A binder for this site on bacterial dihydrofolate reductase faces a mixed chemical problem. Greasy side chains lie among charged groups and exposed backbone, so it must cover the former without stranding the latter away from water or a hydrogen-bond partner.

Target sequence: MANIVYIGASLDGFIADKNNHLDWLHDLPNPEGSDLGFADFMARVDAIIMGRNTFETIQGFDCDWPYNKPVFVLSNTLKEVPKVFSDKVSLVRGELTDIAEQLAQQGFKNLYIDGGKTIQSFLQQDLIDELIITTIPTILGGGIPLFGKLNEPLKFRHVNAVRYLDCVVKNYYVRQR

Starting minibinder, 66 residues in four helices: SERERQRERLRELAREVVRAMRENGLRAGLSGTEEAFDEVYEALQNDDLDRAERELRRMLEYYGYR

Modelled complex:
């Protein structure tokens, strides 16, 4: 059972540029059509944790839901999920520790923690068990950080590295408590 | 109205973006969904449909690039 971060970051730890855009990731040569192991990762995932703003934006467009896994939307101001999404999306609220424990008891053991704000909230409570970070060989010098302020340093053990596309390294870390 | 037509264009663009996200595991795995949609969210909060359209097209370029 694990709360997992899976994301690309610049050499200096940003997940979006200073315009909050992803253009800096655009030109990664991929002649082999690799997904950098994303399908294998998603096969491990039981559910996705998502922020309210993201959910409201997607639902507002009345489009197909982009994920093949159950999604739990974090919201302290609970609203109903539209019936069209109710078999795919559930609302959760309360303390993150309680949410993670309850989802694990329901059989959602491996959680994909999506989004920088959500990731940082989980880190602030020391709730991240795995970091799977693809390092993009770019120094952005600013933007949306992957990591934020912490009360204490968090130690992780490096367990694997995979080089893809001749230019990026995907590193696997597990929390060393 | 023109705003209603623009809202329909936004929905069509969003459908294309979501399809591209599902089909491009490299791009989906490198970005957070929150970061991808954040500028669209902000534009919609400000009722700025022109900006929302531009940001959705930017997302489509990202997720559609092989």
């Amino acid at each position: 059972m694990a709360n997992i971060v899976y994301i690309g970051a610049s050499l200096d730890g940003f997940i979006a540029d200073k315009n909050n855009h992803l253009d800096w990731l655009h030109d990664l040569p991929n002649p082999e059509g690799s997904d950098l192991g994303f399908a294998d990762f998603m096969a491990r995932v039981d559910a996705i944790i998502m922020g309210r703003n993201t959910f409201e934006t997607i639902q507002g467009f009345d489009c197909d839901w982009p994920y093949n896994k159950p999604v739990f939307v974090l919201s302290n101001t609970l609203k109903e999920v539209p019936k069209v999404f109710s078999d795919k999306v559930s609302l959760v609220r309360g303390e993150l520790t309680d949410i993670a424990e309850q989802l694990a008891q329901q059989g959602f053991k491996n959680l994909y923690i999506d989004g920088g704000k959500t990731i940082q909230s989980f880190l602030q409570q020391d709730l991240i068990d795995e970091l799977i970070i693809t390092t993009i060989p770019t120094i952005l010098g600013g933007g949306i950080p992957l990591f934020g302020k912490l009360n204490e340093p968090l130690k992780f053990r490096h367990v694997n590295a995979v080089r893809y596309l001749d230019c990026v390294v995907k590193n696997y870390y597990v929390r060393q408590r | 109205s023109e705003r209603e037509r623009q809202r329909e264009r936004l929905r069509e663009l969003a459908r294309e973006v979501v399809r591209a996200m599902r089909e491009n595991g490299l791009r989906a795995g490198l970005s957070g969904t929150e970061e991808a949609f954040d500028e669209v969210y902000e534009a919609l909060q400000n009722d700025d449909l022109d900006r929302a359209e531009r940001e959705l097209r930017r997302m489509l370029e990202y997720y559609g690039y092989r």

Every structure and binding outcome here comes from prediction, and none has been measured. Mutations always refer to the binder, and each design is built on, and compared with, the best design so far.

## Design 1

What would you expect from L56H with R66V? Expect much weaker predicted binding. L56, in helix 4, rests against target F61, while the terminal R66 only grazes target N30. The mutant cannot be placed reliably, so its contacts are unknown. Putting polar histidine in place of a hydrophobic contact is a plausible cause. The starting design stays.

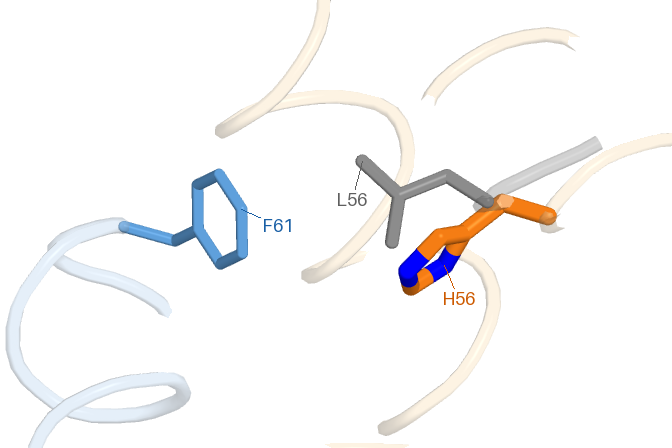
L56H near target F61, with the variant laid onto the earlier pose (old side chain gray, new one orange, target residues blue). Throughout, dashed lines are the polar contacts of just the one model drawn; the description keeps to bonds found in a majority of the models.

## Design 2

How do R22K and G29A change affinity? They raise it, by prediction. In helix 1, K22 keeps arginine's contact with target P66 but loses its hydrogen bond to the target's W65 backbone. In helix 2, G29 hardly reaches the target, whereas alanine meets target L36 and F38. The methyl group may fill a hydrophobic gap and steady the helix, though neither mutation is tested alone. Both are carried forward.

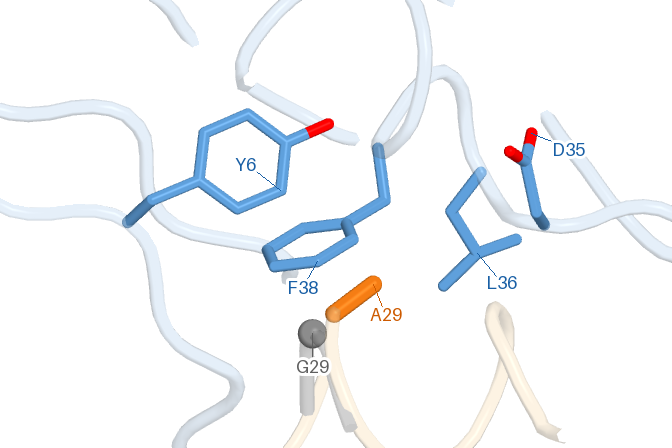
G29A beside target Y6, D35, L36 and F38.

## Design 3

Is E35R with A36T beneficial, detrimental or neutral? Detrimental to predicted binding. In helix 3, E35 hydrogen-bonds to the backbone of target G116. Arginine bonds to the target's I15 backbone and N20 instead, while T36, like alanine, only brushes target L22. A carboxylate can accept a bond from a backbone NH and arginine cannot, which may explain the loss. Neither mutation is kept.

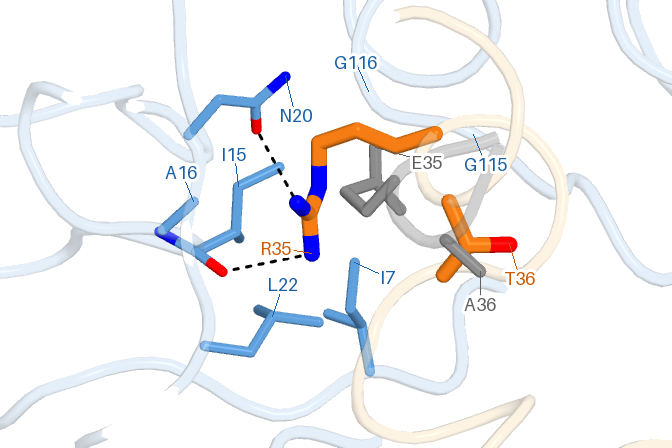
E35R and A36T among target I15, N20, L22 and G116.

## Design 4

Is L26R with Y41F a gain-of-affinity pair? No, computed affinity falls sharply. L26, in helix 2, lies against target N30 and L36; arginine shifts to target D35 and F38 and bonds to the target's S34 backbone. In helix 3, F41 lacks the hydroxyl that tyrosine offers target N53. Losing either the leucine contact or that hydrogen bond could be costly. Design 2 remains the best design so far.

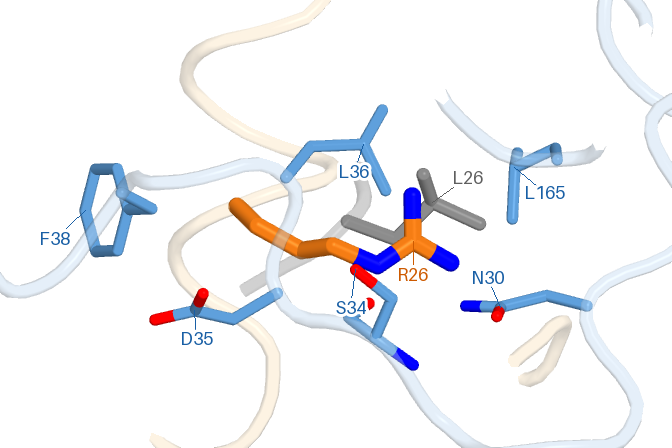
L26R near target N30, S34, D35, L36 and F38.

## Design 5

How is binding affected by A28M and S31A? Positively, in the model. A28, in helix 2, touches target F38, and methionine reaches target Y67 as well. In the following loop, A31 keeps serine's contact with target L22. Elsewhere, binder M21 gains target P66, while binder T33 loses a side-chain bond to target D114. Flexible methionine suits aromatic neighbors and alanine suits leucine, so either may help. Both are kept, making this the best design so far.

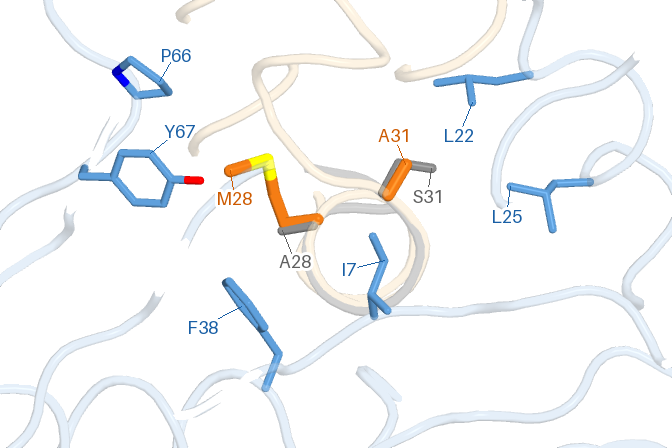
A28M and S31A with target L22, F38 and Y67.

## Design 6

What would you expect from T33S with A36V? Expect weaker predicted binding. T33, in helix 3, nestles against target M50 and T54. Serine hydrogen-bonds to target Y67 and D114 but gives up that packing, and V36 finds no lasting partner. Threonine's methyl group may therefore matter, although valine, a poorer helix former than alanine, could share the blame. Both are dropped.

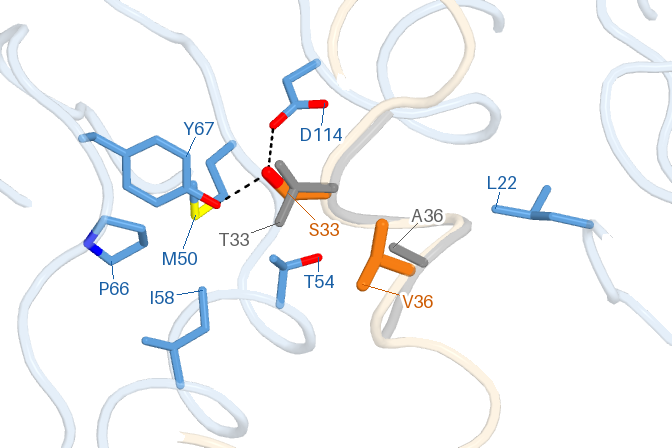
T33S and A36V near target L22, M50, T54, Y67 and D114.

## Design 7

How do R15M and E55R change affinity? They are predicted to lower it greatly. In helix 1, M15 preserves the contact with target C63. In helix 4, E55 hydrogen-bonds to target H21, which arginine scarcely reaches. That lost bond is the likelier cause, perhaps compounded by a new positive charge one turn from binder R58. Design 5 stands.

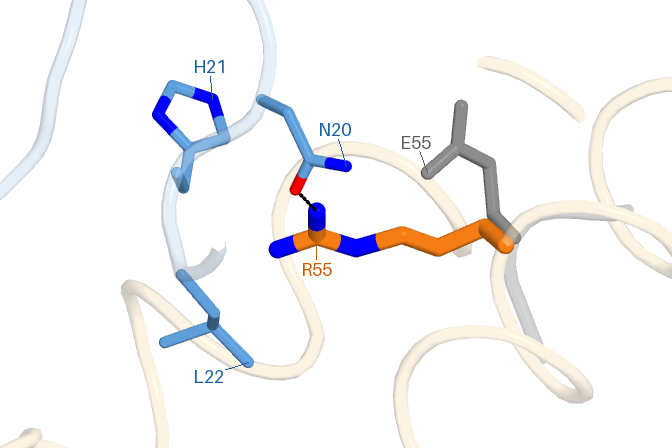
E55R beside target N20, H21 and L22.

## Design 8

Which label fits A29V with Y41P: beneficial, detrimental or neutral? Strongly detrimental, as modelled. A29 fits among target Y6, L36 and F38, and Y41 bonds to target N53. No trustworthy arrangement emerges for the mutant, so only general chemistry can guide us: branched valine may crowd its niche, and proline probably disrupts helix 3. Neither is kept.

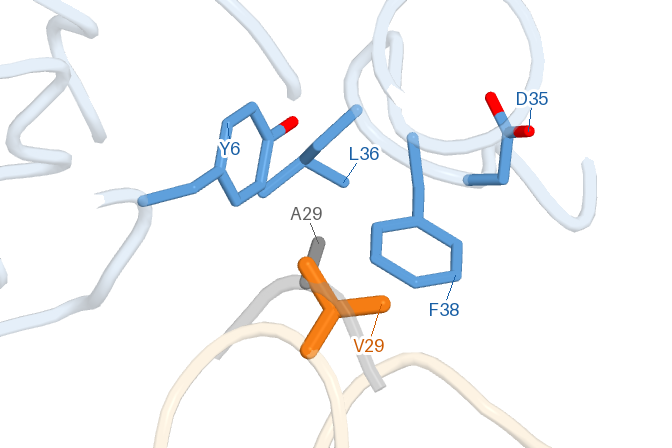
A29V with target Y6, D35, L36 and F38.

## Design 9

Does E35R with R58H gain affinity? No, predicted affinity drops steeply. R35 again trades the backbone bond with target G116 for one with target I15. In helix 4, H58 still touches target H21 but loses arginine's hydrogen bond to it and the salt bridge to target D23. Histidine, short and mostly neutral, seems a poor stand-in, though both mutations may contribute. Both are discarded.

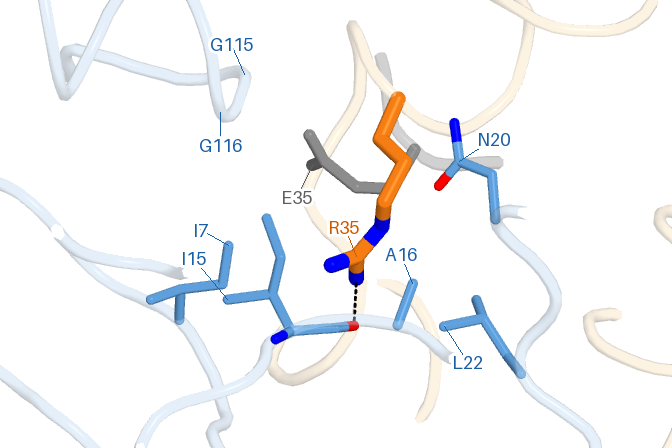
E35R near target I15, A16, N20 and G116.

## Design 10

How is binding affected by A36I and Y41F? Negatively, by prediction. Isoleucine makes fuller contact with target L22, while F41 stays against target N53 without bonding to it. Binder T33 also loses its hold on target T54 and Y67. The added hydrophobic contact apparently fails to cover these losses, and design 5 stays.

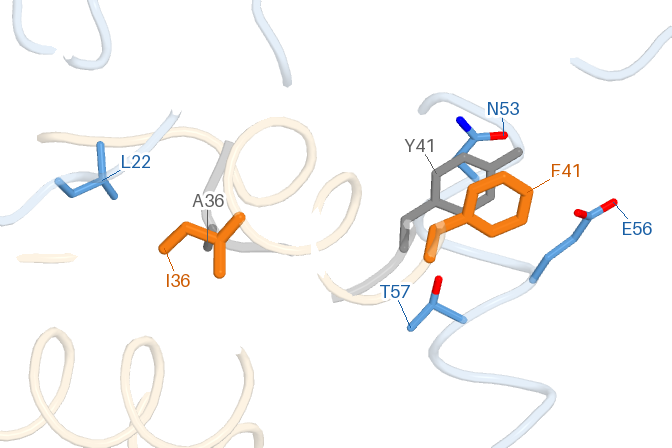
Y41F and A36I beside target L22, N53, E56 and T57.

## Design 11

What would you expect from A14L with Y41L? Expect far weaker computed binding. A14, in helix 1, sits against target F61, and leucine extends to target C63 too. L41 touches target N53 and E56 but cannot supply tyrosine's hydrogen bond. Binder E34 also loses target K117. The missing hydroxyl may hurt, or bulk at position 14 may nudge the binder out of place. Neither mutation is retained.

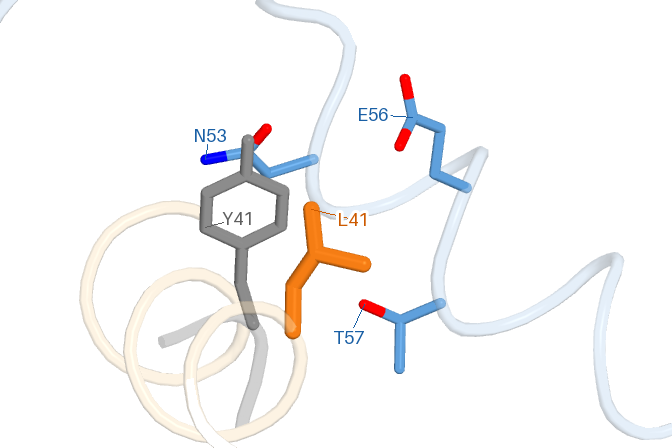
Y41L near target N53, E56 and T57.

## Design 12

How do A14V and R27I change affinity? They lower modelled affinity substantially. V14 adds target C63, as leucine does. In helix 2, I27 touches target L25 but forfeits arginine's bond to its backbone. Binder T33 loses target T54 and binder E34 its bond to target K117, as in design 11, which would fit a larger residue 14 shifting the interface. Both are rejected.

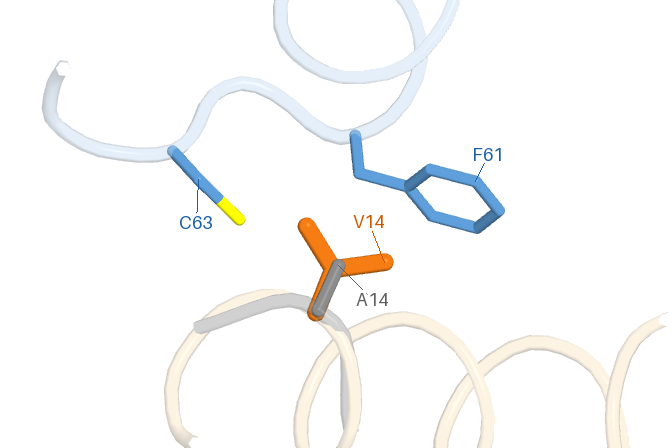
A14V beside target F61 and C63.

## Design 13

Is R15E with E34R beneficial, detrimental or neutral? Detrimental to computed binding. E15 still touches target C63. E34, in helix 3, hydrogen-bonds to the backbone of target G116 and K117, whereas arginine turns toward target I7 and I15. Those backbone groups begin a target helix, where free NH groups typically welcome negative charge, so the reversal at 34 plausibly hurts. Design 5 holds.

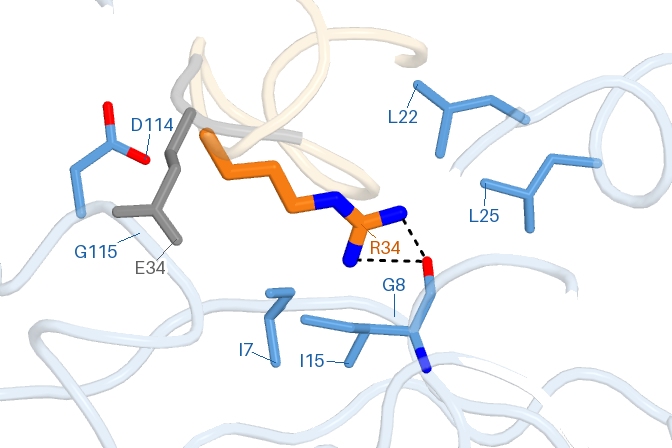
E34R among target I7, I15, D114 and G115.

## Design 14

Is G32D with E35D a gain-of-affinity pair? No, predicted affinity is greatly reduced. Replacing the loop glycine with aspartate adds a bond to the target's G116 backbone but brings a like charge close to target D114. The shorter D35 loses target I15, G115 and G116, and bonds through its backbone to target N20. Repulsion and insufficient reach are both reasonable explanations. Neither is kept.

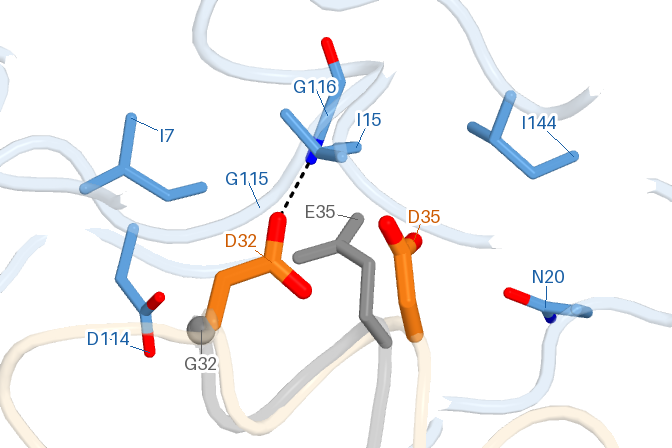
G32D and E35D near target I15, N20, D114, G115 and G116.

## Design 15

How is binding affected by E34M and R58K? Negatively, in the prediction. Methionine settles against target I7 and I15, abandoning the hydrogen bonds to target D114, G116 and K117. K58 touches target H21 but neither bonds to it nor pairs with target D23, suggesting that positive charge alone does not reproduce arginine's geometry. Both are dropped.

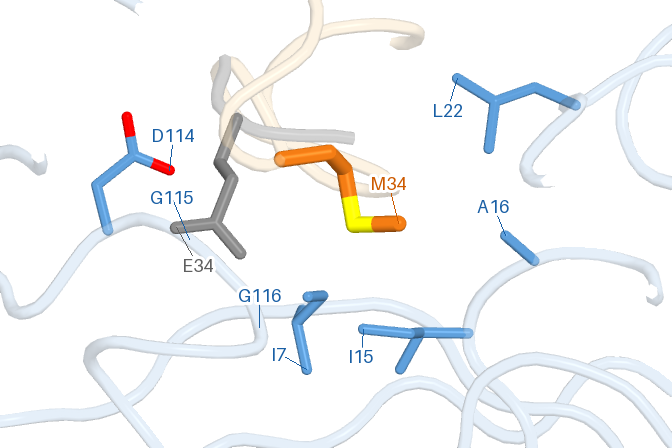
E34M with target I7, I15, D114 and G116.

## Design 16

What would you expect from E34Y with E35Y? Expect much weaker modelled binding. Y34 lies against target I15, A16 and L22, and Y35 against target N20, K117 and I144. The glutamates' bonds to the target backbone vanish, and aromatic contact apparently cannot replace them. Neither is carried forward.

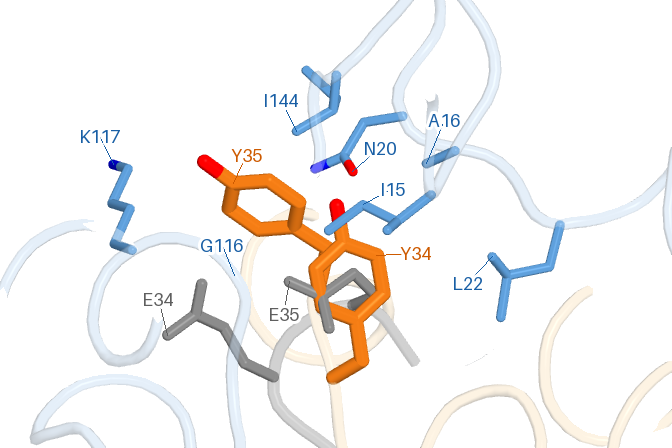
E34Y and E35Y among target I15, N20, L22, K117 and I144.

## What the target wants

The best design overall is design 5, which carries R22K, A28M, G29A and S31A. Its interface is confidently modelled, and it is predicted to bind better than the start.

Final sequence: SERERQRERLRELAREVVRAMKENGLRMALAGTEEAFDEVYEALQNDDLDRAERELRRMLEYYGYR

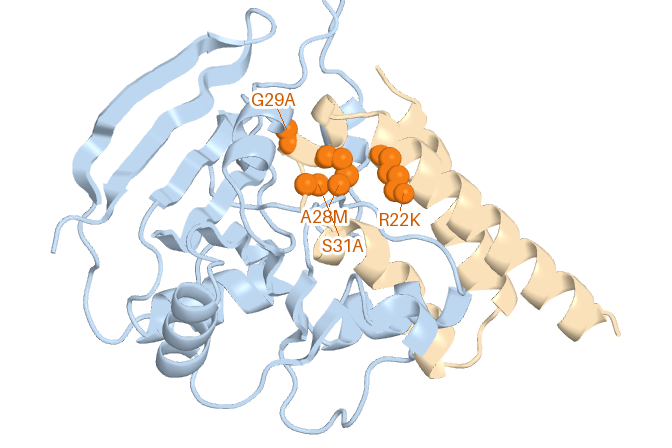
The final complex, with the target pale blue, the binder pale orange and side chains that differ from the start as orange spheres.

Because mutations come in pairs, preferences at single positions remain inferences. The predictions favor modest nonpolar additions in and just after binder helix 2: methionine at 28 against target F38 and Y67, alanine at 29 among target Y6, L36 and F38, and alanine at 31 beside target L22. Binder K22 accompanies these and, in the final complex, forms a salt bridge with target D64.

They also favor keeping the binder's polar anchors: glutamates at 34 and 35 for the backbone around target G116, threonine at 33 for target M50, T54 and Y67, tyrosine at 41 for target N53, glutamate at 55 for target H21, and arginine at 58 for target H21 and D23. Around target F61, they favor a small residue at 14 and leucine at 56.

They disfavor pairs that add bulk at binder positions 14 or 36, put an acid beside target D114 or place proline in helix 3. Most consistently, new contacts bought at the cost of the polar anchors come with weaker predicted binding.